Side-chain substitutions in a nanobody against a dinitrogenase cofactor biosynthesis domain

A binder at this site must cover nonpolar side chains spread over a strand and a helix, while accommodating exposed backbone groups and the charged residues around them. The target is a dinitrogenase iron-molybdenum cofactor biosynthesis domain-containing protein from the Bacteroidota/Chlorobiota group, and the binder is a 118-residue nanobody. All structures and outcomes here are computed, so they are plausible estimates rather than measurements.

Target sequence: MKIAITATGNSLNSKVDSRFGRCSYFAVYDMDENQTKFIKNPNKEAAEGAGPAAVQLIAKQGVTQIISGEFGGKAKSILEDLNIQMIMLNGPEKSIQEVLDLMAINK

Starting nanobody: EVQLVESGGGLVQPGGSLTLSCAASGSTFSDLIFAWYRQAPGKKRELVAGIFEDSSAIYMDSVKGRFTISRDNAKNSVYLQMNSLRAEDTAVYYCAALDGFGGISVYWGQGTLVTVSS

A model of the two together, with the target as the first chain:
């Protein structure tokens, strides 16, 4: 099972990025391998379509869950169609590691 | 050693409300992070909501705006306020706790049943 988290940087100490489509990085955690990789978001500065492009990027990783602050309506619709569960953080001052610790409770 | 006891489950009509409680004992409550998980028959257990030491919260999208997780450090308790309940919210709800940043000690309650049925 793989989880994506939008991140402001490329380390576990980076903060969750509240933006889904225009986040700086995607942290992709593989629960079976207990490994995290960081993917720079190539569409952060896109003129349009950042949300749908972000969905395509994380879907290619095989994630079933995405944690972020807010999701745009188009991105929500596509994520729902793909059965990717959206998980929303209030107050985005949490590190990637802190969120992963909470998500690992059910490991 | 942390012990967790859930309460507040029951039968409720669609559109109704329930409050689940999780009483914690055995460790310094304020250092723990908590989550509510649920498991419907034939399904994997899934995260519903989580709460960090500073009371910041995380929610699955399908419950955001309907459910609120909270903690009361003075009463060593975590709550899940569930409003606008739907049939698909029917599940056993579990309280879980994680012992601090960097610590990997996980504790589970025994669960409380919530049934949403007309």
């Amino acid at each position: 099972m793989k989880i994506a988290i939008t991140a402001t940087g490329n380390s576990l100490n980076s903060k969750v990025d509240s933006r889904f489509g225009r986040c700086s990085y995607f942290a992709v955690y593989d629960m079976d391998e207990n490994q995290t990789k960081f993917i720079k978001n190539p569409n952060k500065e896109a003129a349009e379509g950042a949300g749908p492009a972000a969905v395509q990027l994380i879907a290619k990783q095989g994630v079933t869950q995405i944690i972020s602050g807010e999701f745009g309506g188009k991105a929500k619709s596509i994520l729902e169609d793909l059965n990717i569960q959206m998980i929303m953080l209030n107050g985005p001052e949490k590190s990637i590691q802190e969120v992963l610790d909470l998500m690992a409770i059910n490991k | 050693e942390v012990q967790l006891v859930e309460s507040g489950g029951g039968l409720v009509q669609p559109g109704g409300s329930l409050t689940l409680s999780c009483a914690a004992s055995g460790s310094t409550f304020s250092d723990l992070i908590f989550a509510w998980y649920r498991q419907a028959p034939g399904k994997k257990r899934e995260l519903v909501a989580g709460i960090f030491e500073d009371s910041s919260a995380i929610y699955m999208d399908s419950v955001k705006g309907r459910f609120t997780i909270s903690r009361d450090n003075a009463k060593n308790s975590v709550y899940l306020q569930m409003n606008s309940l739907r049939a698909e919210d029917t599940a056993v709800y579990y309280c879980a706790a994680l012992d601090g940043f960097g610590g990997i000690s996980v504790y589970w309650g025994q669960g409380t049943l919530v049934t949403v049925s007309s």

Numbering runs sequentially along each chain and follows no antibody scheme. At the start, the nanobody's CDR2 region lies along the target strand around Met88 and reaches the helix at Leu102, while CDR3 and framework residues gather around target Ile105. Each round makes one substitution in the working design, the highest-ranked sequence so far, and is judged against it.

In round 1, changing Tyr59 to Asp in CDR2 leaves the ranking about the same, and tyrosine stays. Both residues form a backbone-to-backbone hydrogen bond with target Met88, an interaction that needs no particular side chain. Binder Ser56 also gains a hydrogen bond to target Lys94, without evident benefit.

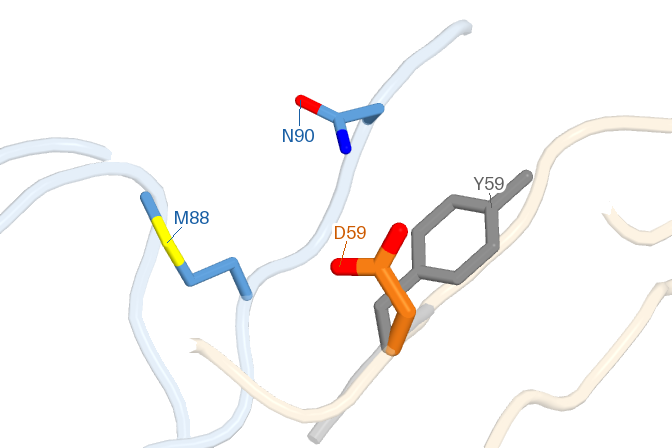
Tyr59 to Asp, with the old side chain in gray, the new one in orange, and target Met88 and Asn90 in blue. Here and below, any dashes link polar atoms that lie close in one sampled model; the text goes by what most predictions agree on, which may be fewer bonds.

Round 2 changes Ile58 to Asn in CDR2 and is predicted to weaken binding greatly. Isoleucine rests against target Ile67, Ile87, Met88, Leu89 and Leu102, whereas the variant cannot be placed reliably on the target. A polar amide probably finds too little on this greasy patch to repay the loss of its surrounding water.

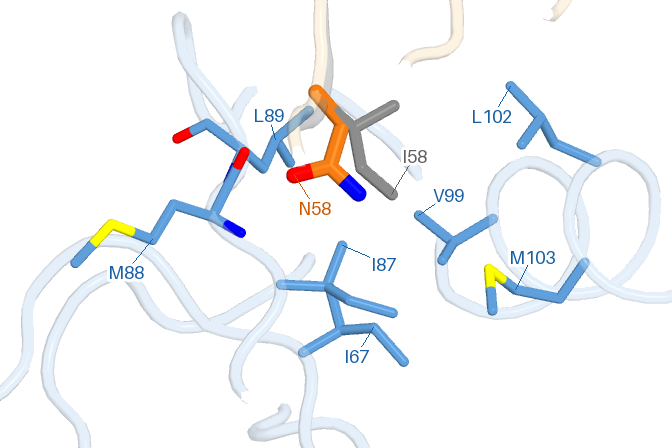
Ile58 to Asn, with the variant laid onto the earlier pose near target Ile67, Ile87, Met88, Leu89 and Leu102.

Phe52 to Gln, the CDR2 substitution of round 3, ranks far lower. The phenyl ring lies against target Val99 and Leu102 as well as Lys94 and Glu98, whose side chains offer hydrocarbon surface below their charged tips. With glutamine the binding geometry becomes uncertain, suggesting that a flexible polar chain cannot stand in for the ring.

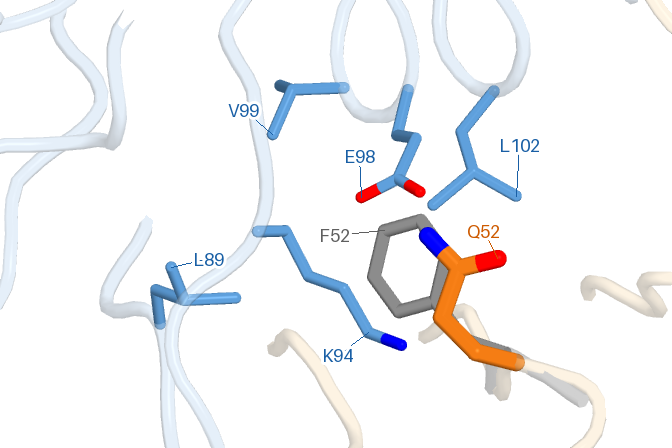
Phe52 to Gln beside target Lys94, Glu98, Val99 and Leu102.

Round 4 takes Gly102 to Ile in the binder's CDR3, and the predicted effect is neutral. Neither residue keeps in contact with the target, so the added hydrocarbon apparently has nothing to cover. Binder Lys64 loses its hydrogen bond to target Asn90 at no clear cost, and glycine is retained.

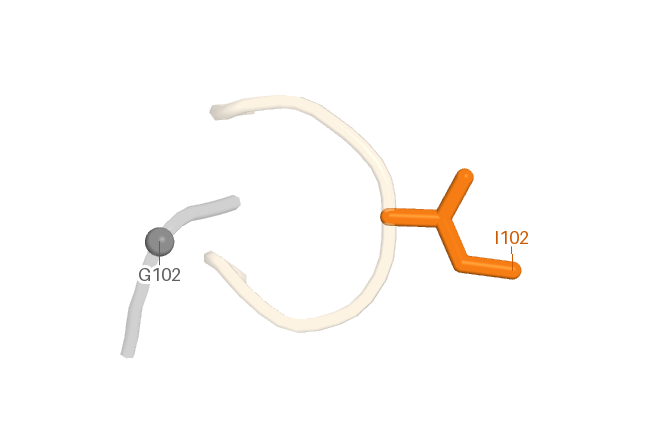
Gly102 to Ile, with the old binder laid onto the new pose and no target residue near enough to draw.

In round 5, Gly100 to Lys in CDR3 is predicted to boost binding. Glycine has no lasting contact with the target, but lysine reaches Asp101 on the target helix, lying against it and forming a salt bridge. Binder Trp108 also picks up target Asn106. The pairing of opposite charges is a plausible source of the gain, and Lys100 enters the working design.

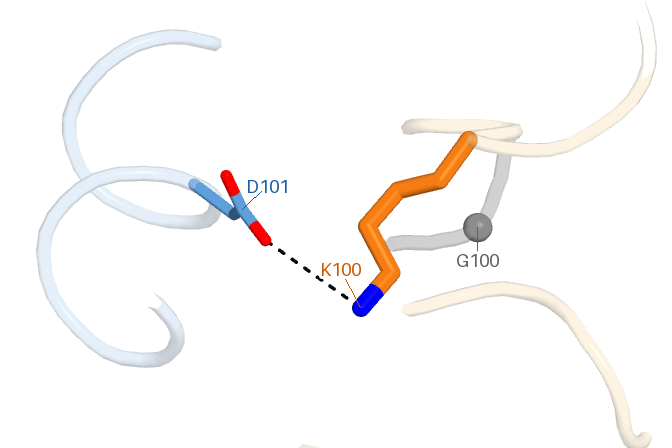
Gly100 to Lys near target Asp101, with the old binder laid onto the new pose.

Round 6, Ala96 to Asn at the base of CDR3, is expected to hurt badly. Alanine only grazes target Ile105. Asparagine makes fuller contact there, but binder Trp108 loses its hold on target Ile105 and Asn106. The larger, polar residue seems to displace a better partner for this nonpolar side chain.

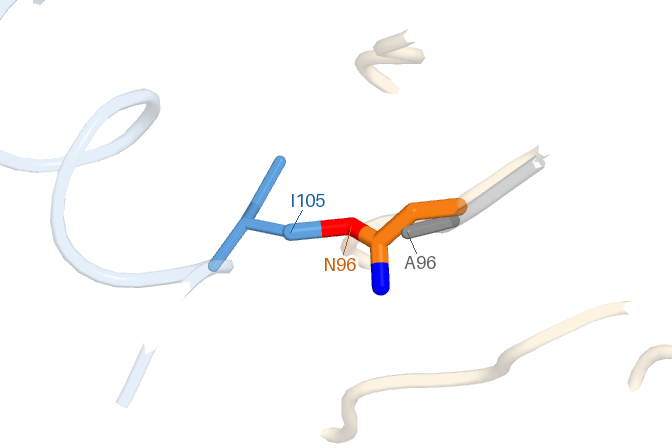
Ala96 to Asn next to target Ile105.

Changing Ser56 to Gln in CDR2 makes little difference to the ranking in round 7. Serine hydrogen-bonds to target Lys94, while glutamine leans on target Leu89 and Lys94 and bonds to the backbone of Asn90 and Gly91. However, the backbone hydrogen bond between binder Ala57 and target Asn90 disappears. Gains and losses may cancel, and the substitution is not kept.

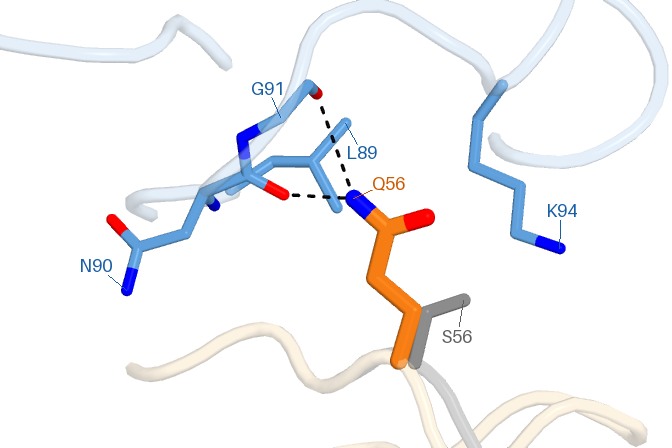
Ser56 to Gln among target Leu89, Asn90, Gly91 and Lys94.

Round 8 converts Tyr59 to Phe and ranks level with the working design, which stays as it is. The backbone hydrogen bond to target Met88 survives removal of the hydroxyl. As with aspartate, the main chain appears to do the work at this position.

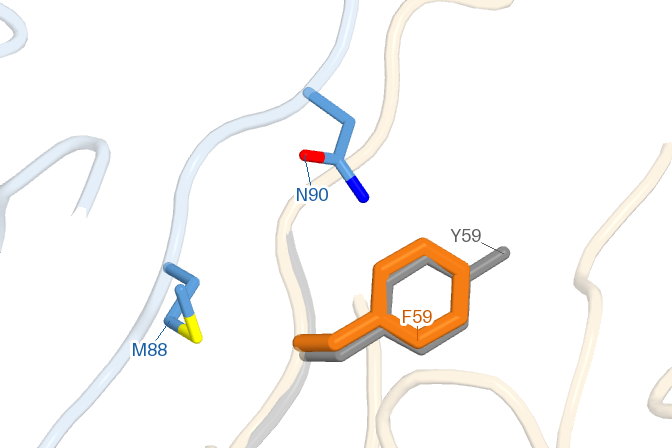
Tyr59 to Phe alongside target Met88 and Asn90.

Ile58 to Leu, in round 9, is predicted to strengthen binding and is carried forward. Leucine keeps the contacts with target Ile87, Leu89 and Leu102 and gives up the one with Met88. The contacts alone do not explain the gain, though moving the branch point away from the backbone may fit the same nonpolar volume more comfortably.

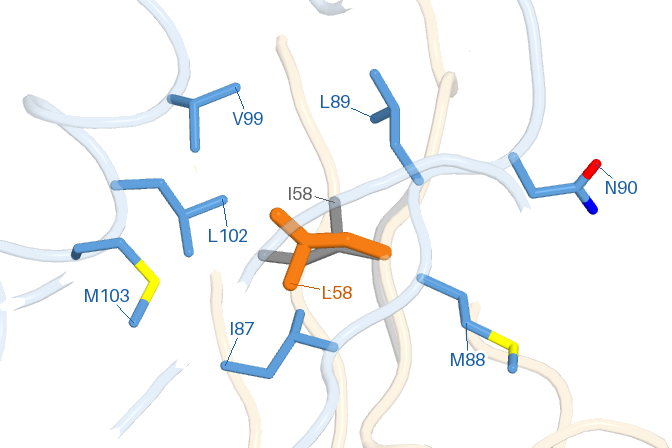
Ile58 to Leu with target Ile87, Met88, Leu89 and Leu102.

In round 10, Ser56 to Gly ranks higher and joins the working design. At this stage serine touches target Gly91 and Pro92 and hydrogen-bonds to Lys94. Glycine merely brushes that target loop, but binder Asp54 now settles against Pro92. Since the extra contacts of glutamine bring no net gain here, the benefit may come from glycine's backbone freedom, which could let CDR2 seat differently.

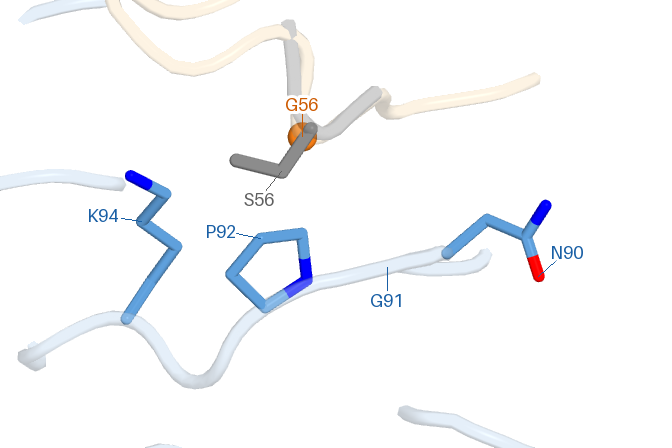
Ser56 to Gly near target Asn90, Gly91, Pro92 and Lys94.

Round 11 changes Phe52 to Val, with a strongly negative predicted effect. Valine scarcely reaches target Lys94, Glu98 and Leu102, and no longer meets Val99. Binder Asp54 loses its salt bridge to target Lys94 and its contact with Pro92, which binder Ser55 takes up, while binder Lys100 stops resting against target Asp101. Nonpolar character thus seems insufficient without the reach of the ring.

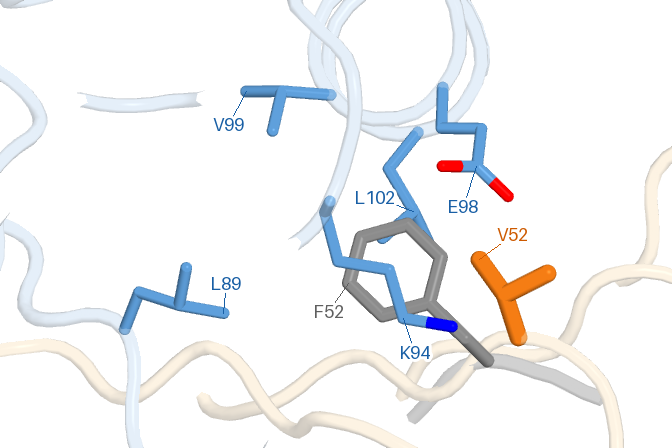
Phe52 to Val facing target Lys94, Glu98, Val99 and Leu102.

Phe52 to Gly, in round 12, is predicted to diminish binding sharply. No side chain remains to span target Lys94, Glu98, Val99 and Leu102, and no dependable arrangement of the complex emerges. Together with the glutamine and valine variants, this points to the ring as an anchor.

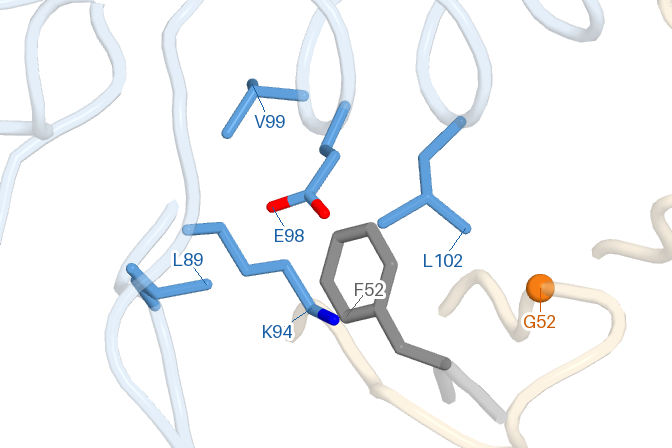
Phe52 to Gly with target Lys94, Glu98, Val99 and Leu102.

Round 13 takes Val106 to Tyr in the binder's CDR3 and is expected neither to help nor to hurt. Tyrosine keeps the contact with target Ile105 and extends to Ala104. Elsewhere, binder Arg45 gains a backbone hydrogen bond to target Asn106, and binder Ile33 parts from target Asp101. The position appears to accept bulk without rewarding it, and valine stays.

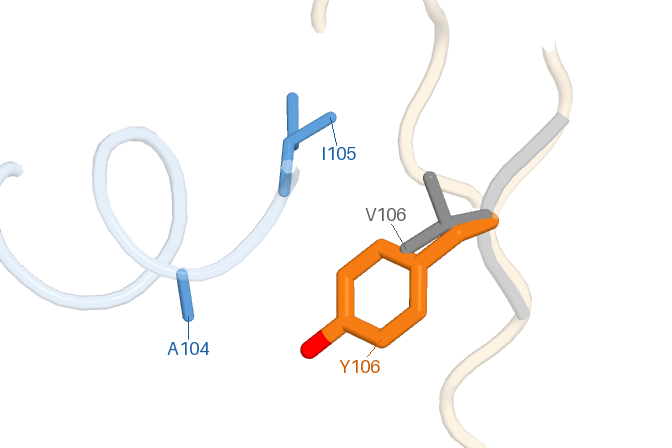
Val106 to Tyr beside target Ala104 and Ile105.

In round 14, Leu98 to Val in CDR3 leaves the rank essentially unchanged and is not adopted. The shorter residue still meets target Ile105 but not Asp101. Binder Lys100 also loses its contact and salt bridge with Asp101, and binder Glu53 comes near the like-charged target Glu98. These changes look unfavorable and do not explain the level result, which cautions against treating the Lys100 salt bridge as essential.

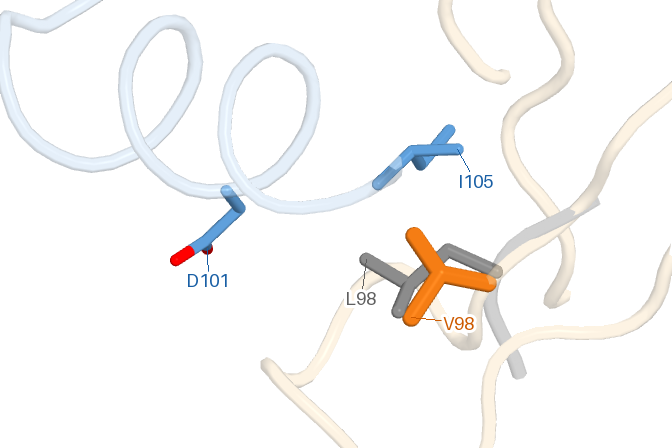
Leu98 to Val near target Asp101 and Ile105.

Leu58 to Phe ranks much lower in round 15. The ring touches target Ile87, Leu89 and Leu102 just as leucine does, yet binder Ile33 loses contact with target Asp101 and binder Arg45 loses its hydrogen bond to target Asn106. Phenylalanine may be too bulky here, shifting the nanobody enough to disturb distant contacts.

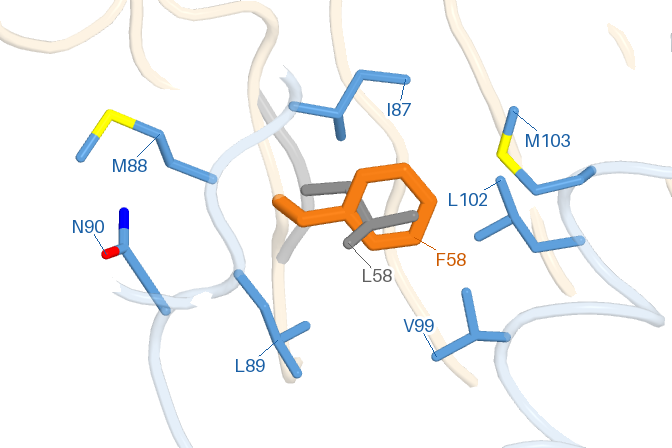
Leu58 to Phe among target Ile87, Leu89, Val99, Leu102 and Met103.

Round 16 changes Ala35 to Asp in CDR1, and the predicted effect is negative. Alanine lies just within reach of target Leu102 and Ile105, and aspartate presses against both. Burying a carboxylate beside these hydrocarbons probably costs more than is returned by a new hydrogen bond from binder Tyr37 to the backbone of target Asn106.

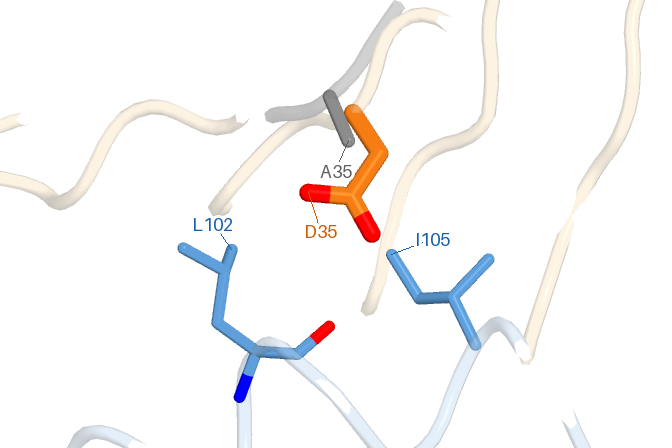
Ala35 to Asp next to target Leu102 and Ile105.

The best design overall is the one reached in round 10, combining Gly100 to Lys, Ile58 to Leu and Ser56 to Gly. It ranks far higher than the start, and its interface is predicted with confidence.

Final nanobody: EVQLVESGGGLVQPGGSLTLSCAASGSTFSDLIFAWYRQAPGKKRELVAGIFEDSGALYMDSVKGRFTISRDNAKNSVYLQMNSLRAEDTAVYYCAALDKFGGISVYWGQGTLVTVSS

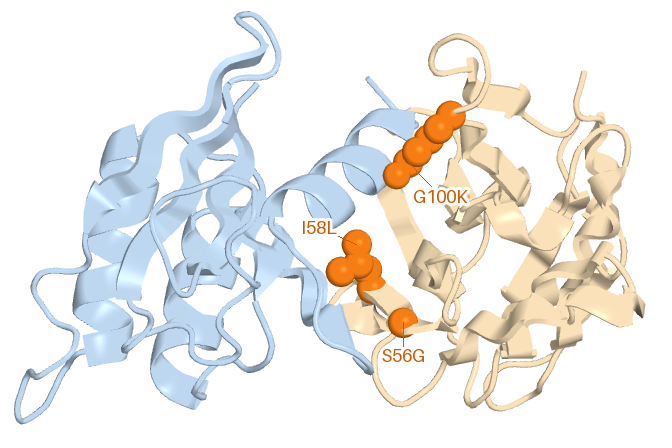
The whole final complex, with the target in pale blue, the binder in pale orange, and side chains that differ from the start as orange spheres.

Against this target, the predictions favor well-fitted nonpolar side chains at binder positions 52 and 58, both meeting target Leu102. Position 52 calls for a large ring, with phenylalanine far ahead of the smaller or polar alternatives tried. Position 58 calls for a medium aliphatic chain, leucine ahead of isoleucine, and suits neither an amide nor a phenyl ring. Binder positions 57, 59 and 61 pair their backbones with the target strand, and the side chain at 59 can vary. Glycine is preferred at binder position 56, and lysine at 100, opposite target Asp101. The modelled interface also includes salt bridges from binder Asp54 and Asp61 to target Lys94 and Lys76, respectively, though neither position is varied here.

Around target Ile105, the predictions favor nonpolar cover from binder Tyr37, Leu98, Val106 and Trp108, with some latitude in size at 98 and 106. The neighboring alanines at binder positions 35 and 96 are best left small and nonpolar, avoiding a charge or an amide against the target's hydrophobic surface even when it adds contact.